The target was a DUF6593 domain-containing protein from the fungal family Herpotrichiellaceae, and the sequence used may be just one domain of it. Its binding site was made largely of loops, next to a helix.

Target sequence: MKSLFKRHQEKEVSGSDLVHDEDETWNGTETEQSFQSDITGQTPESRIVHVQYQDYWNQHTTIRLLDTDQTTVMYTVEARYRKPQMTIRSNASNAEVATVDFHVLTTRIDMRLHGQPLSLDSSGLLKTHYSYASQELHGEKMTWRPRKKIDDLNMVLLDGQGLAMARYKPNYKGLKRGGTLELLSPCWRSDAVLEEVIVMFLAVMHYKECLRMNAAIASGTA

Starting design, a 66-residue minibinder: MKNSKIYLQLIILLAKAIKKWIEANVPKEEQKEALDQLEKIAAEMLDALEDFFDRIERLERRRRRR

The predicted pose of the binder on its target:
């Protein structure tokens, strides 16, 4: 059914192509020219961490966030069908730091981070943007936004000024689902900011993966 | 565990079909309460599904080790 679902309605939605030329135009060039020299000259380098799913196509799974060495586990997520759909554990503190609730009928993500409630609300033309008020940045609006129109897992975190703080690139070619998360220098200002970014990333990333798994049912996914 | 994701998908599809029925047939001022009840029921079904497969896995582990 996936092959019958794609491309059939393509001709009438060509208007969405006009918004952005193609994937090449949008591949992460959104602020490179104006901010690269300042970031490179004044801030530490970015750091890449790795997402690894235990199972290929199951929402009941374990997710690991690995450090740059790809062996040190920074966070472990136990994902389940029931609430809380995610339980996020910090390996450094050996403690649960967050829980995440998904909803069957809405796209809002509800969660607790160190006991404090947080919500992410979907927005944008296709409901692909996810925004939250950062506790560690004193209410600043943070937004996970797709970098490509077609691949909404390929996403960037923007702060309240629209500046990139993190980027995620999914890897579709491996035997296991996962990808790379690039954490730019603003994330490393404090351990608390870093943890919040990671936890909110894991929630949005896994929710979008669940939506993709559910969309595999062709007739019910629109 | 392979079967558990099929049942998950069926629960979600059923809930979405009932949502569409509510939106078409229930008076607008009552729709929010009906959809909240449906969300609660769907969550209870997912909870039951998780419990069921947890029991199946425990039985399979005990049979293989004992």
């Amino acid at each position: 059914m996936k092959s019958l679902f794609k491309r059939h309605q393509e001709k009438e939605v060509s208007g969405s192509d006009l918004v952005h030329d193609e994937d090449e135009t949008w591949n992460g060039t959104e602020t490179e020219q104006s901010f690269q020299s300042d970031i490179t000259g004044q801030t530490p380098e970015s750091r890449i961490v790795h997402v690894q799913y235990q199972d290929y196509w199951n929402q009941h799974t374990t997710i690991r966030l690995l450090d740059t060495d790809q062996t040190t586990v920074m966070y472990t997520v136990e994902a389940r069908y029931r609430k809380p759909q995610m339980t996020i554990r910090s390996n450094a503190s050996n403690a649960e730091v967050a829980t995440v609730d998904f909803h069957v009928l809405t796209t809002r993500i509800d969660m607790r981070l160190h006991g404090q409630p947080l919500s992410l609300d979907s927005s944008g033309l296709l409901k692909t943007h996810y925004s939250y008020a950062s506790q560690e940045l004193h209410g600043e609006k943070m937004t996970w936004r797709p970098r490509k129109k077609i691949d909404d897992l390929n996403m960037v975190l923007l702060d309240g000024q629209g500046l990139a703080m993190a980027r995620y690139k999914p890897n579709y070619k491996g035997l296991k689902r996962g990808g790379t998360l690039e954490l730019l220098s603003p994330c490393w200002r404090s351990d608390a900011v870093l943890e919040e970014v990671i936890v909110m990333f894991l929630a949005v990333m896994h929710y979008k993966e669940c939506l993709r798994m559910n969309a595999a049912i062709a007739s019910g996914t629109a | 565990m392979k079967n558990s994701k099929i049942y998950l998908q069926l629960i979600i599809l059923l809930a979405k079909a009932i949502k569409k029925w509510i939106e078409a047939n229930v008076p607008k001022e009552e729709q929010k309460e009906a959809l909240d009840q449906l969300e609660k029921i769907a969550a209870e079904m997912l909870d039951a599904l998780e419990d069921f497969f947890d029991r199946i896995e425990r039985l399979e582990r005990r049979r293989r080790r004992r």

On the target, one loop ran from Y56 to H60, another from R80 to R82 and a third from H103 to L105, while the helix contributed residues between H206 and A218. The binder faced them with two helices. Each candidate was made from the best design so far, called the parent, and compared with it. Every structure here was predicted, and every binding outcome was computed from those structures rather than measured.

## Candidate 1: Q9->I/K19->W/L46->F

Scoring Q9->I/K19->W/L46->F suggested poorer predicted binding. In the parent, Q9 and K19 on the binder's first helix rested against the target's I217 and L105, respectively. L46, on the second helix, only grazed the target's Y81, R82 and V104. Greasier side chains might seem to suit such neighbors, but the candidate could not be placed reliably on the target, and no single replacement could be blamed. The starting design remained the parent.

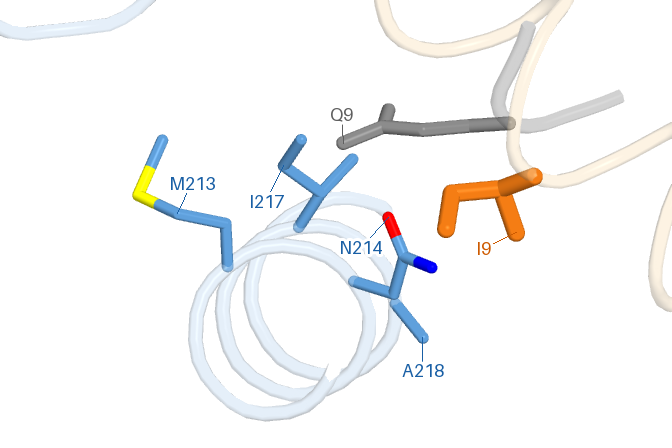
Q9->I near the target's M213, N214, I217 and A218, with the old side chain in gray, the new one in orange and target residues in blue. Each close-up shows one of several predicted models, with close polar atoms joined by dashes; the text follows the consensus of the predictions, so the two can differ.

## Candidate 2: E39->L

E39->L appeared detrimental to binding in the prediction. The binder's E39, on the second helix, lay against the target's H103 and V104 and hydrogen-bonded to the backbone of V104 and L105. Leucine has no side-chain atoms that can make those bonds, which may explain why no trustworthy complex emerged. The glutamate stayed.

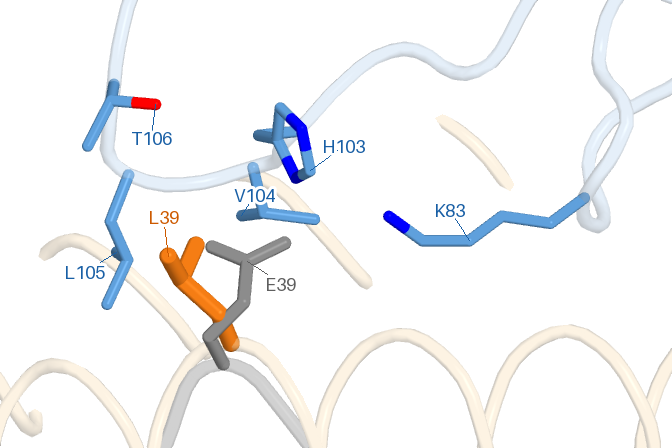
E39->L, laid onto the parent's pose, beside the target's H103, V104 and L105.

## Candidate 3: E50->I

With E50->I introduced, the binder's predicted affinity held about steady. On the second helix, E50 had hydrogen-bonded to the target's H60 and the backbone of Y81, while leaning on R80, Y81 and R82. Isoleucine kept only the packing against Y81 and R82.

Elsewhere, the binder's Q9 and I12 gained contact with the target's Y81, Q9 through a hydrogen bond as well as packing. The binder's K5 lost its bond to the target's W57 backbone, and D47 stopped packing against the target's R82. Gains and losses may have roughly cancelled, and the parent was kept.

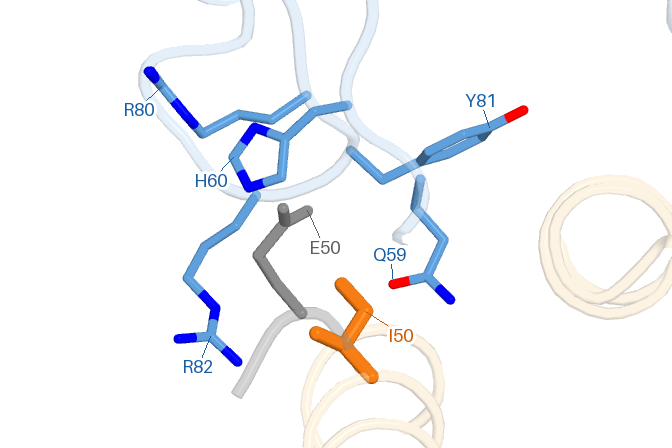
E50->I among the target's H60, R80, Y81 and R82.

## Candidate 4: L46->Q

The affinity prediction for L46->Q was a decline from the parent. The binder's L46 made only glancing contact with the target's Y81, R82 and V104, yet glutamine left the binding arrangement uncertain. A polar amide may be poorly suited to a spot between an aromatic ring and a valine. The replacement was dropped.

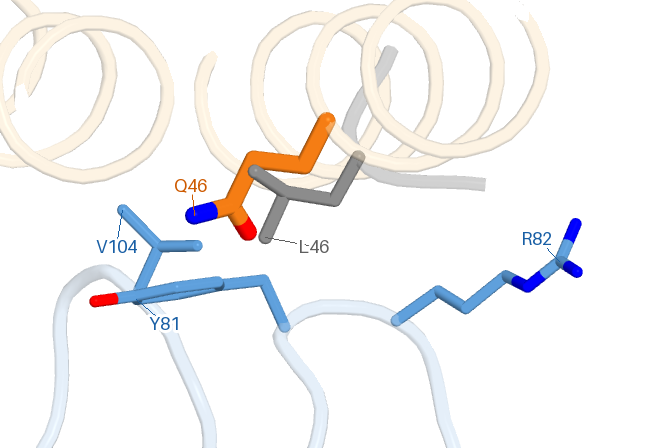
L46->Q near the target's Y81, R82 and V104.

## Candidate 5: L46->W

Scoring L46->W pointed to weaker predicted binding. Tryptophan might have filled out the leucine's loose contact with the target's Y81 and V104, but no dependable pose was found. Since glutamine had also fared worse, the position probably needed both nonpolar character and moderate size, whether for the interface or for the binder's own fold. Leucine was retained.

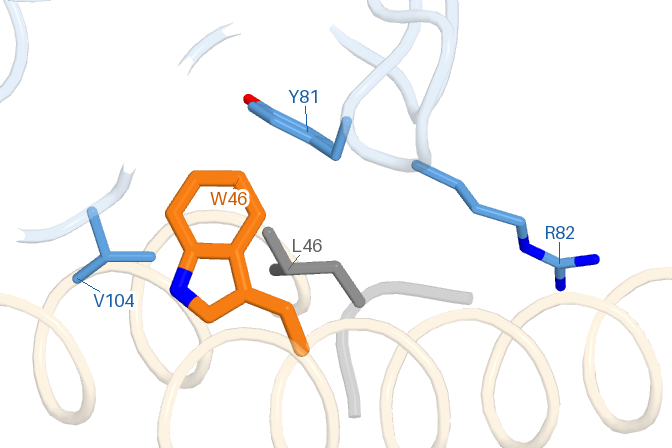
L46->W beside the target's Y81, R82 and V104.

## Candidate 6: E39->Q

E39->Q appeared to harm predicted binding and was set aside. Glutamine has nearly the shape of glutamate and can still hydrogen-bond, but the model no longer docked the binder convincingly. This hinted that charge mattered at the target's V104 and L105, since a carboxylate accepts hydrogen bonds from backbone NH groups more strongly than a neutral amide does.

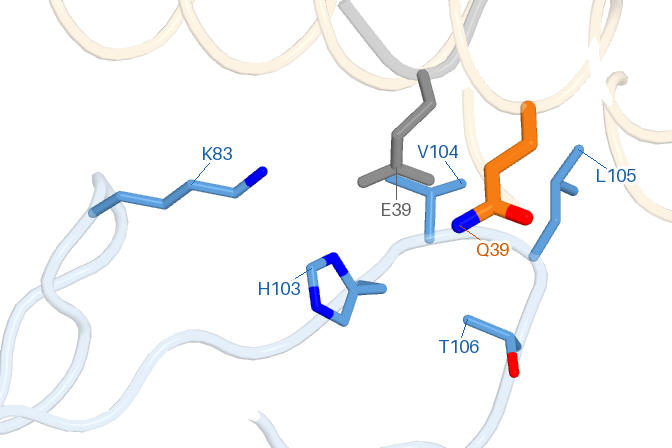
E39->Q next to the target's H103, V104 and L105.

## Candidate 7: E50->P

With E50->P introduced, the computed affinity fell, and the binder's position became unclear. Proline could not reproduce the glutamate's bonds to the target's H60 and Y81, but neither could isoleucine, which had been tolerated. The likelier cause was proline's tendency to disrupt a helix, here the binder's second. The parent was unchanged.

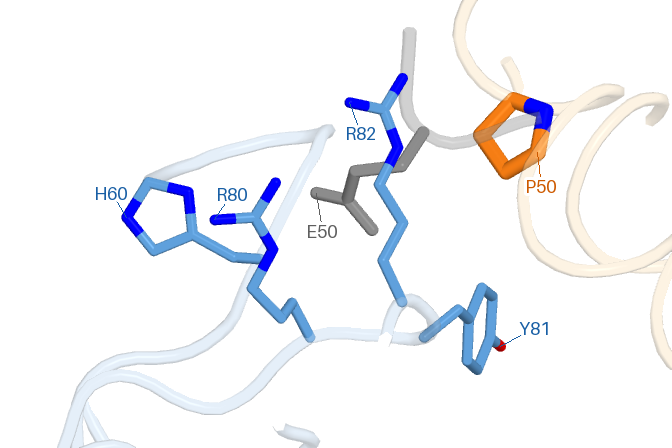
E50->P near the target's H60, R80, Y81 and R82.

## Candidate 8: A15->D/L35->Y/L46->I

For A15->D/L35->Y/L46->I, the predicted affinity was below the parent's. All three binder positions had been at the fringe of contact: A15 by the target's V104 and L105, L35 by L105, and L46 by Y81, R82 and V104. Added charge, extra bulk or a change in branching could each have upset the fit against this largely nonpolar surface. With no reliable complex to inspect, the cause stayed open, and none was kept.

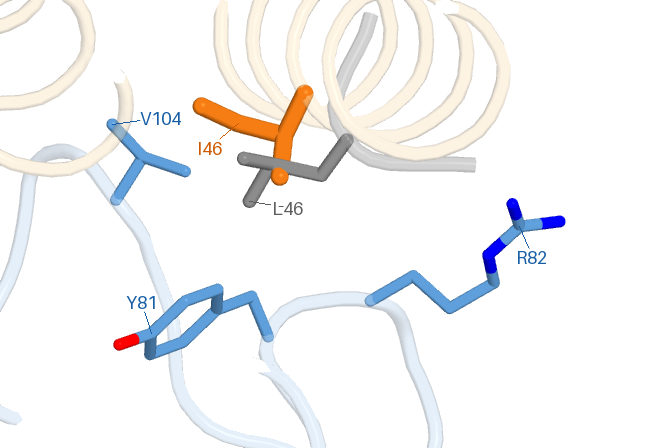
L46->I facing the target's Y81, R82 and V104.

## Candidate 9: E39->M

Scoring E39->M suggested a loss of predicted binding. Methionine is long and flexible enough to lie along the target's H103 and V104, but it cannot replace a carboxylate's bonds to the loop backbone. No credible pose resulted, which again implied that packing alone was not enough. E39 stayed.

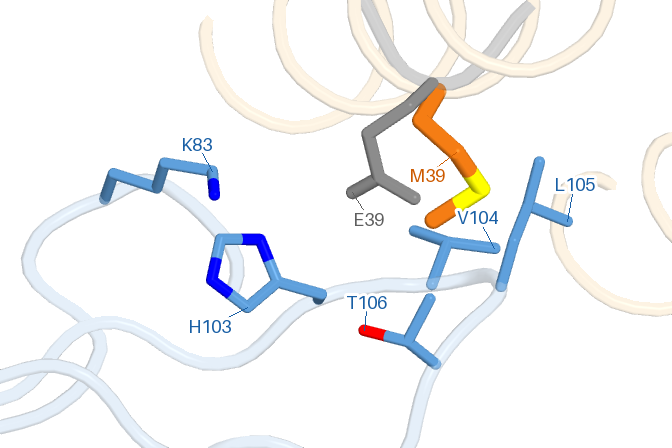
E39->M, superimposed on the parent's pose, by the target's H103, V104 and L105.

## Candidate 10: A42->E

A42->E looked unfavorable for binding in the model. The binder's A42, about a helical turn from E39, sat against the target's V104. Glutamate would put a larger, charged group where a methyl had met a hydrophobic side chain, a plausible reason why the binder found no clear position. Alanine was kept.

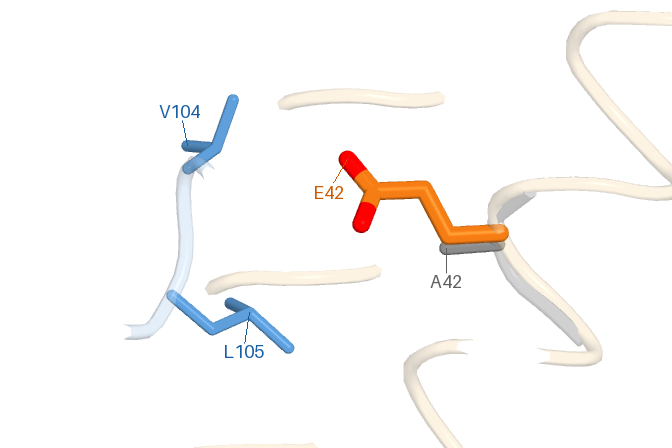
A42->E beside the target's V104 and L105.

## Candidate 11: I12->A/K19->N/E39->R

With I12->A/K19->N/E39->R introduced, the modelled affinity dropped. The replacements shortened the binder's I12, which brushed the target's N214, and K19, which rested on the target's L105. They also reversed the charge at position 39. The earlier results made that reversal a natural suspect, but the complex was too uncertain to separate the effects. The parent stood.

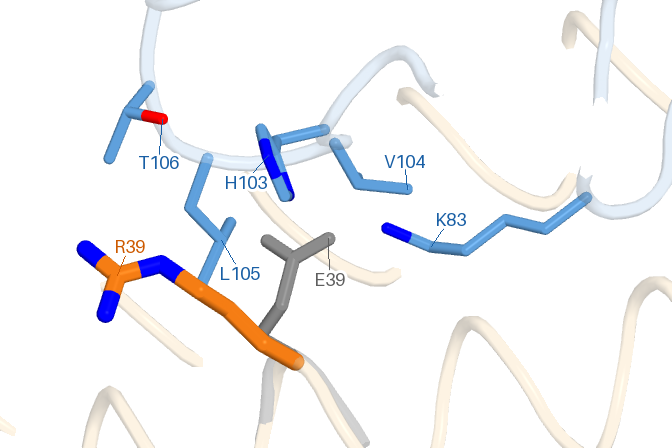
E39->R, laid onto the parent's pose, near the target's H103, V104 and L105.

## Candidate 12: L8->I/K16->Y/D47->Y

The affinity estimate for L8->I/K16->Y/D47->Y marked a predicted decline. In the parent, the binder's L8 nestled against the target's Q59 and Y81, K16 skimmed V104, and D47 formed a salt bridge with R82. Tyrosine could not keep that charge pairing, though either of the other replacements might also have hurt. The candidate gave no reliable pose and was discarded.

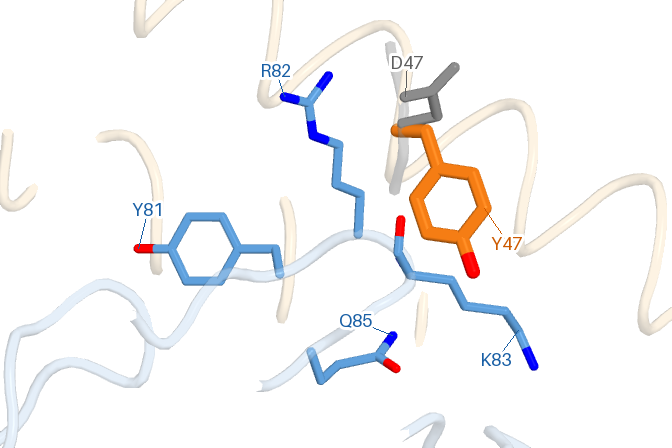
D47->Y, overlaid on the parent's pose, near the target's Y81, R82 and K83.

## Candidate 13: K2->P

Scoring K2->P suggested far better predicted binding. Position 2 lay in the loop before the binder's first helix, and neither lysine nor proline made steady contact with the target. The changes came just downstream. The binder's S4 gained a hydrogen bond to the target's Q59, while K5 settled against Q59 and bonded to T61. K5 gave up its bond to the target's W57 backbone, and E50 lost its bond to H60.

Proline restricts the backbone and is often comfortable just ahead of a helix, so it may have steadied this end of the binder. The contacts alone did not explain so large a gain. This candidate became the parent.

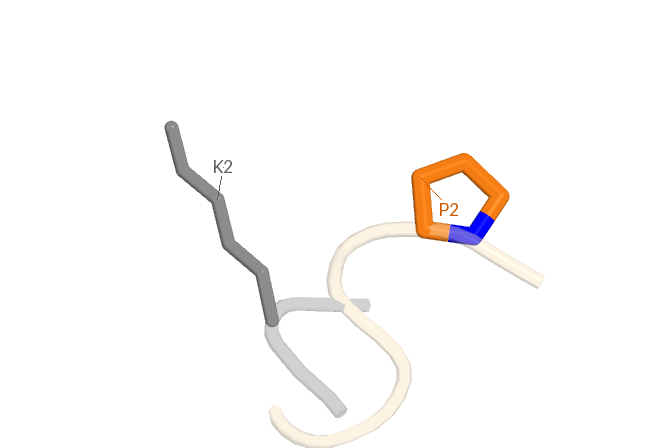
K2->P, with the old binder laid onto the new pose and no target residue close enough to be drawn.

## Candidate 14: A15->G/E39->D/R61->I

A15->G/E39->D/R61->I appeared severely detrimental to predicted binding, and the pose could no longer be trusted. The binder's A15 had lightly touched the target's V104 and L105, and R61 had just reached the target's N58. Aspartate preserved the charge of E39 but may have been too short to reach the target's loop backbone, while glycine could have loosened the first helix. The effects could not be separated, and the parent was retained.

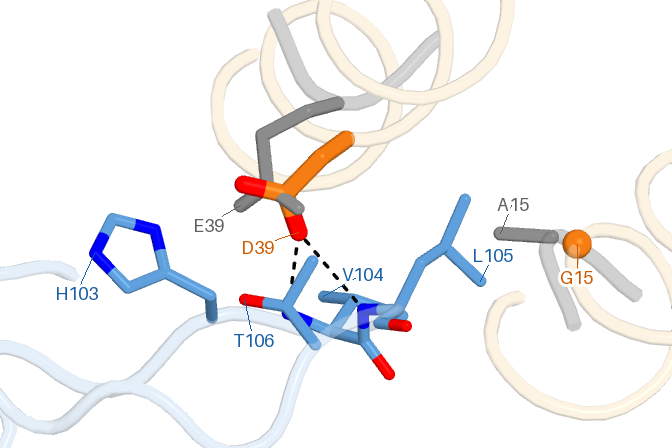
E39->D and A15->G around the target's H103, V104 and L105.

## Candidate 15: I12->S

With I12->S introduced, the predicted affinity fell sharply. In this parent, I12 on the binder's first helix pressed against the target's Y81. Small, polar serine would leave that ring less covered, a likely reason why no convincing complex formed. The earlier candidate with alanine here fitted that reading, though it had carried other replacements. Isoleucine stayed.

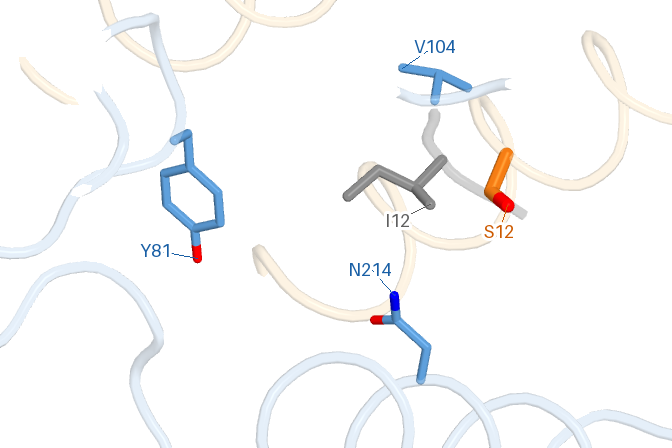
I12->S near the target's Y81, V104 and N214.

## Candidate 16: K5->R/L8->M/K16->R

The affinity prediction for K5->R/L8->M/K16->R was an improvement over the parent. The binder's K5 had lain against the target's Q59 and Y81 and bonded to T61. Arginine instead contacted Y56, W57, N58, Y81 and M213, with hydrogen bonds to Y81 and the Y56 backbone, plus a backbone-to-backbone bond with W57. Its flat guanidinium group is well suited to aromatic surroundings.

The binder's M8 kept the leucine's contact with the target's Y81 and added Q59. R16 hydrogen-bonded to the backbone of the target's V104, a residue the lysine had only brushed.

Nearby, the binder's S4 formed a backbone bond with the target's W57, I6 met the same residue, and L10 reached I217. The binder's L13 lost contact with N214, E50 lost R80, and D51 lost its salt bridge to R82. The replacements shared the credit, and all were carried forward.

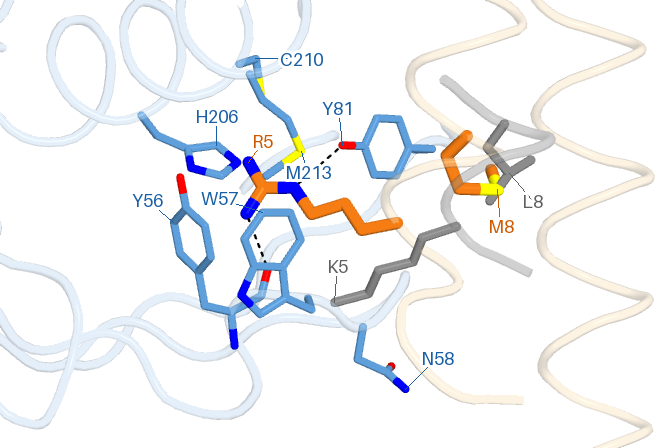
K5->R and L8->M among the target's Y56, W57, N58, Y81 and M213.

## The resulting design

The best design was candidate 16, carrying K2->P/K5->R/L8->M/K16->R. It was predicted to bind far better than the starting design, with a confidently modelled interface.

Final sequence: MPNSRIYMQLIILLARAIKKWIEANVPKEEQKEALDQLEKIAAEMLDALEDFFDRIERLERRRRRR

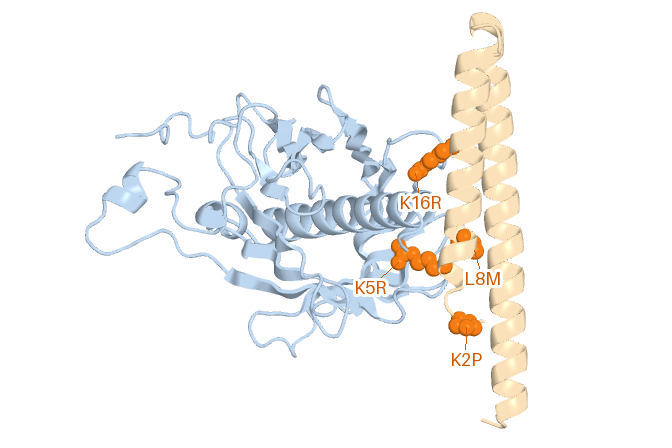
The whole final complex, with the target in pale blue, the binder in pale orange and side chains that differ from the start as orange spheres.

## What this target wants

The predictions favored a binder that surrounded the target's Y81. The binder's M8, I12 and L46 supplied nonpolar packing there, while R5 and Q9 added hydrogen bonds. Q9, L10 and L13 also lay along the target's helix, reaching I217 or A218.

At the target's H103 to L105 loop, they favored glutamate at binder position 39 to bond with the backbone, and small, nonpolar A42 against V104. The binder's K19 and L38 covered L105. Its acidic D47 and E50 paired with the target's R82, although position 50 tolerated isoleucine.

Proline at binder position 2, ahead of the first helix, gave the largest predicted gain without steadily touching the target. R5, M8 and R16 were favored as a set, with R5 engaging the target's Y56 to N58.

The predictions argued against replacing the binder's E39, even with glutamine, and against a small polar residue at 12, a large charged one at 42, a polar or oversized one at 46, or proline within the helix at 50.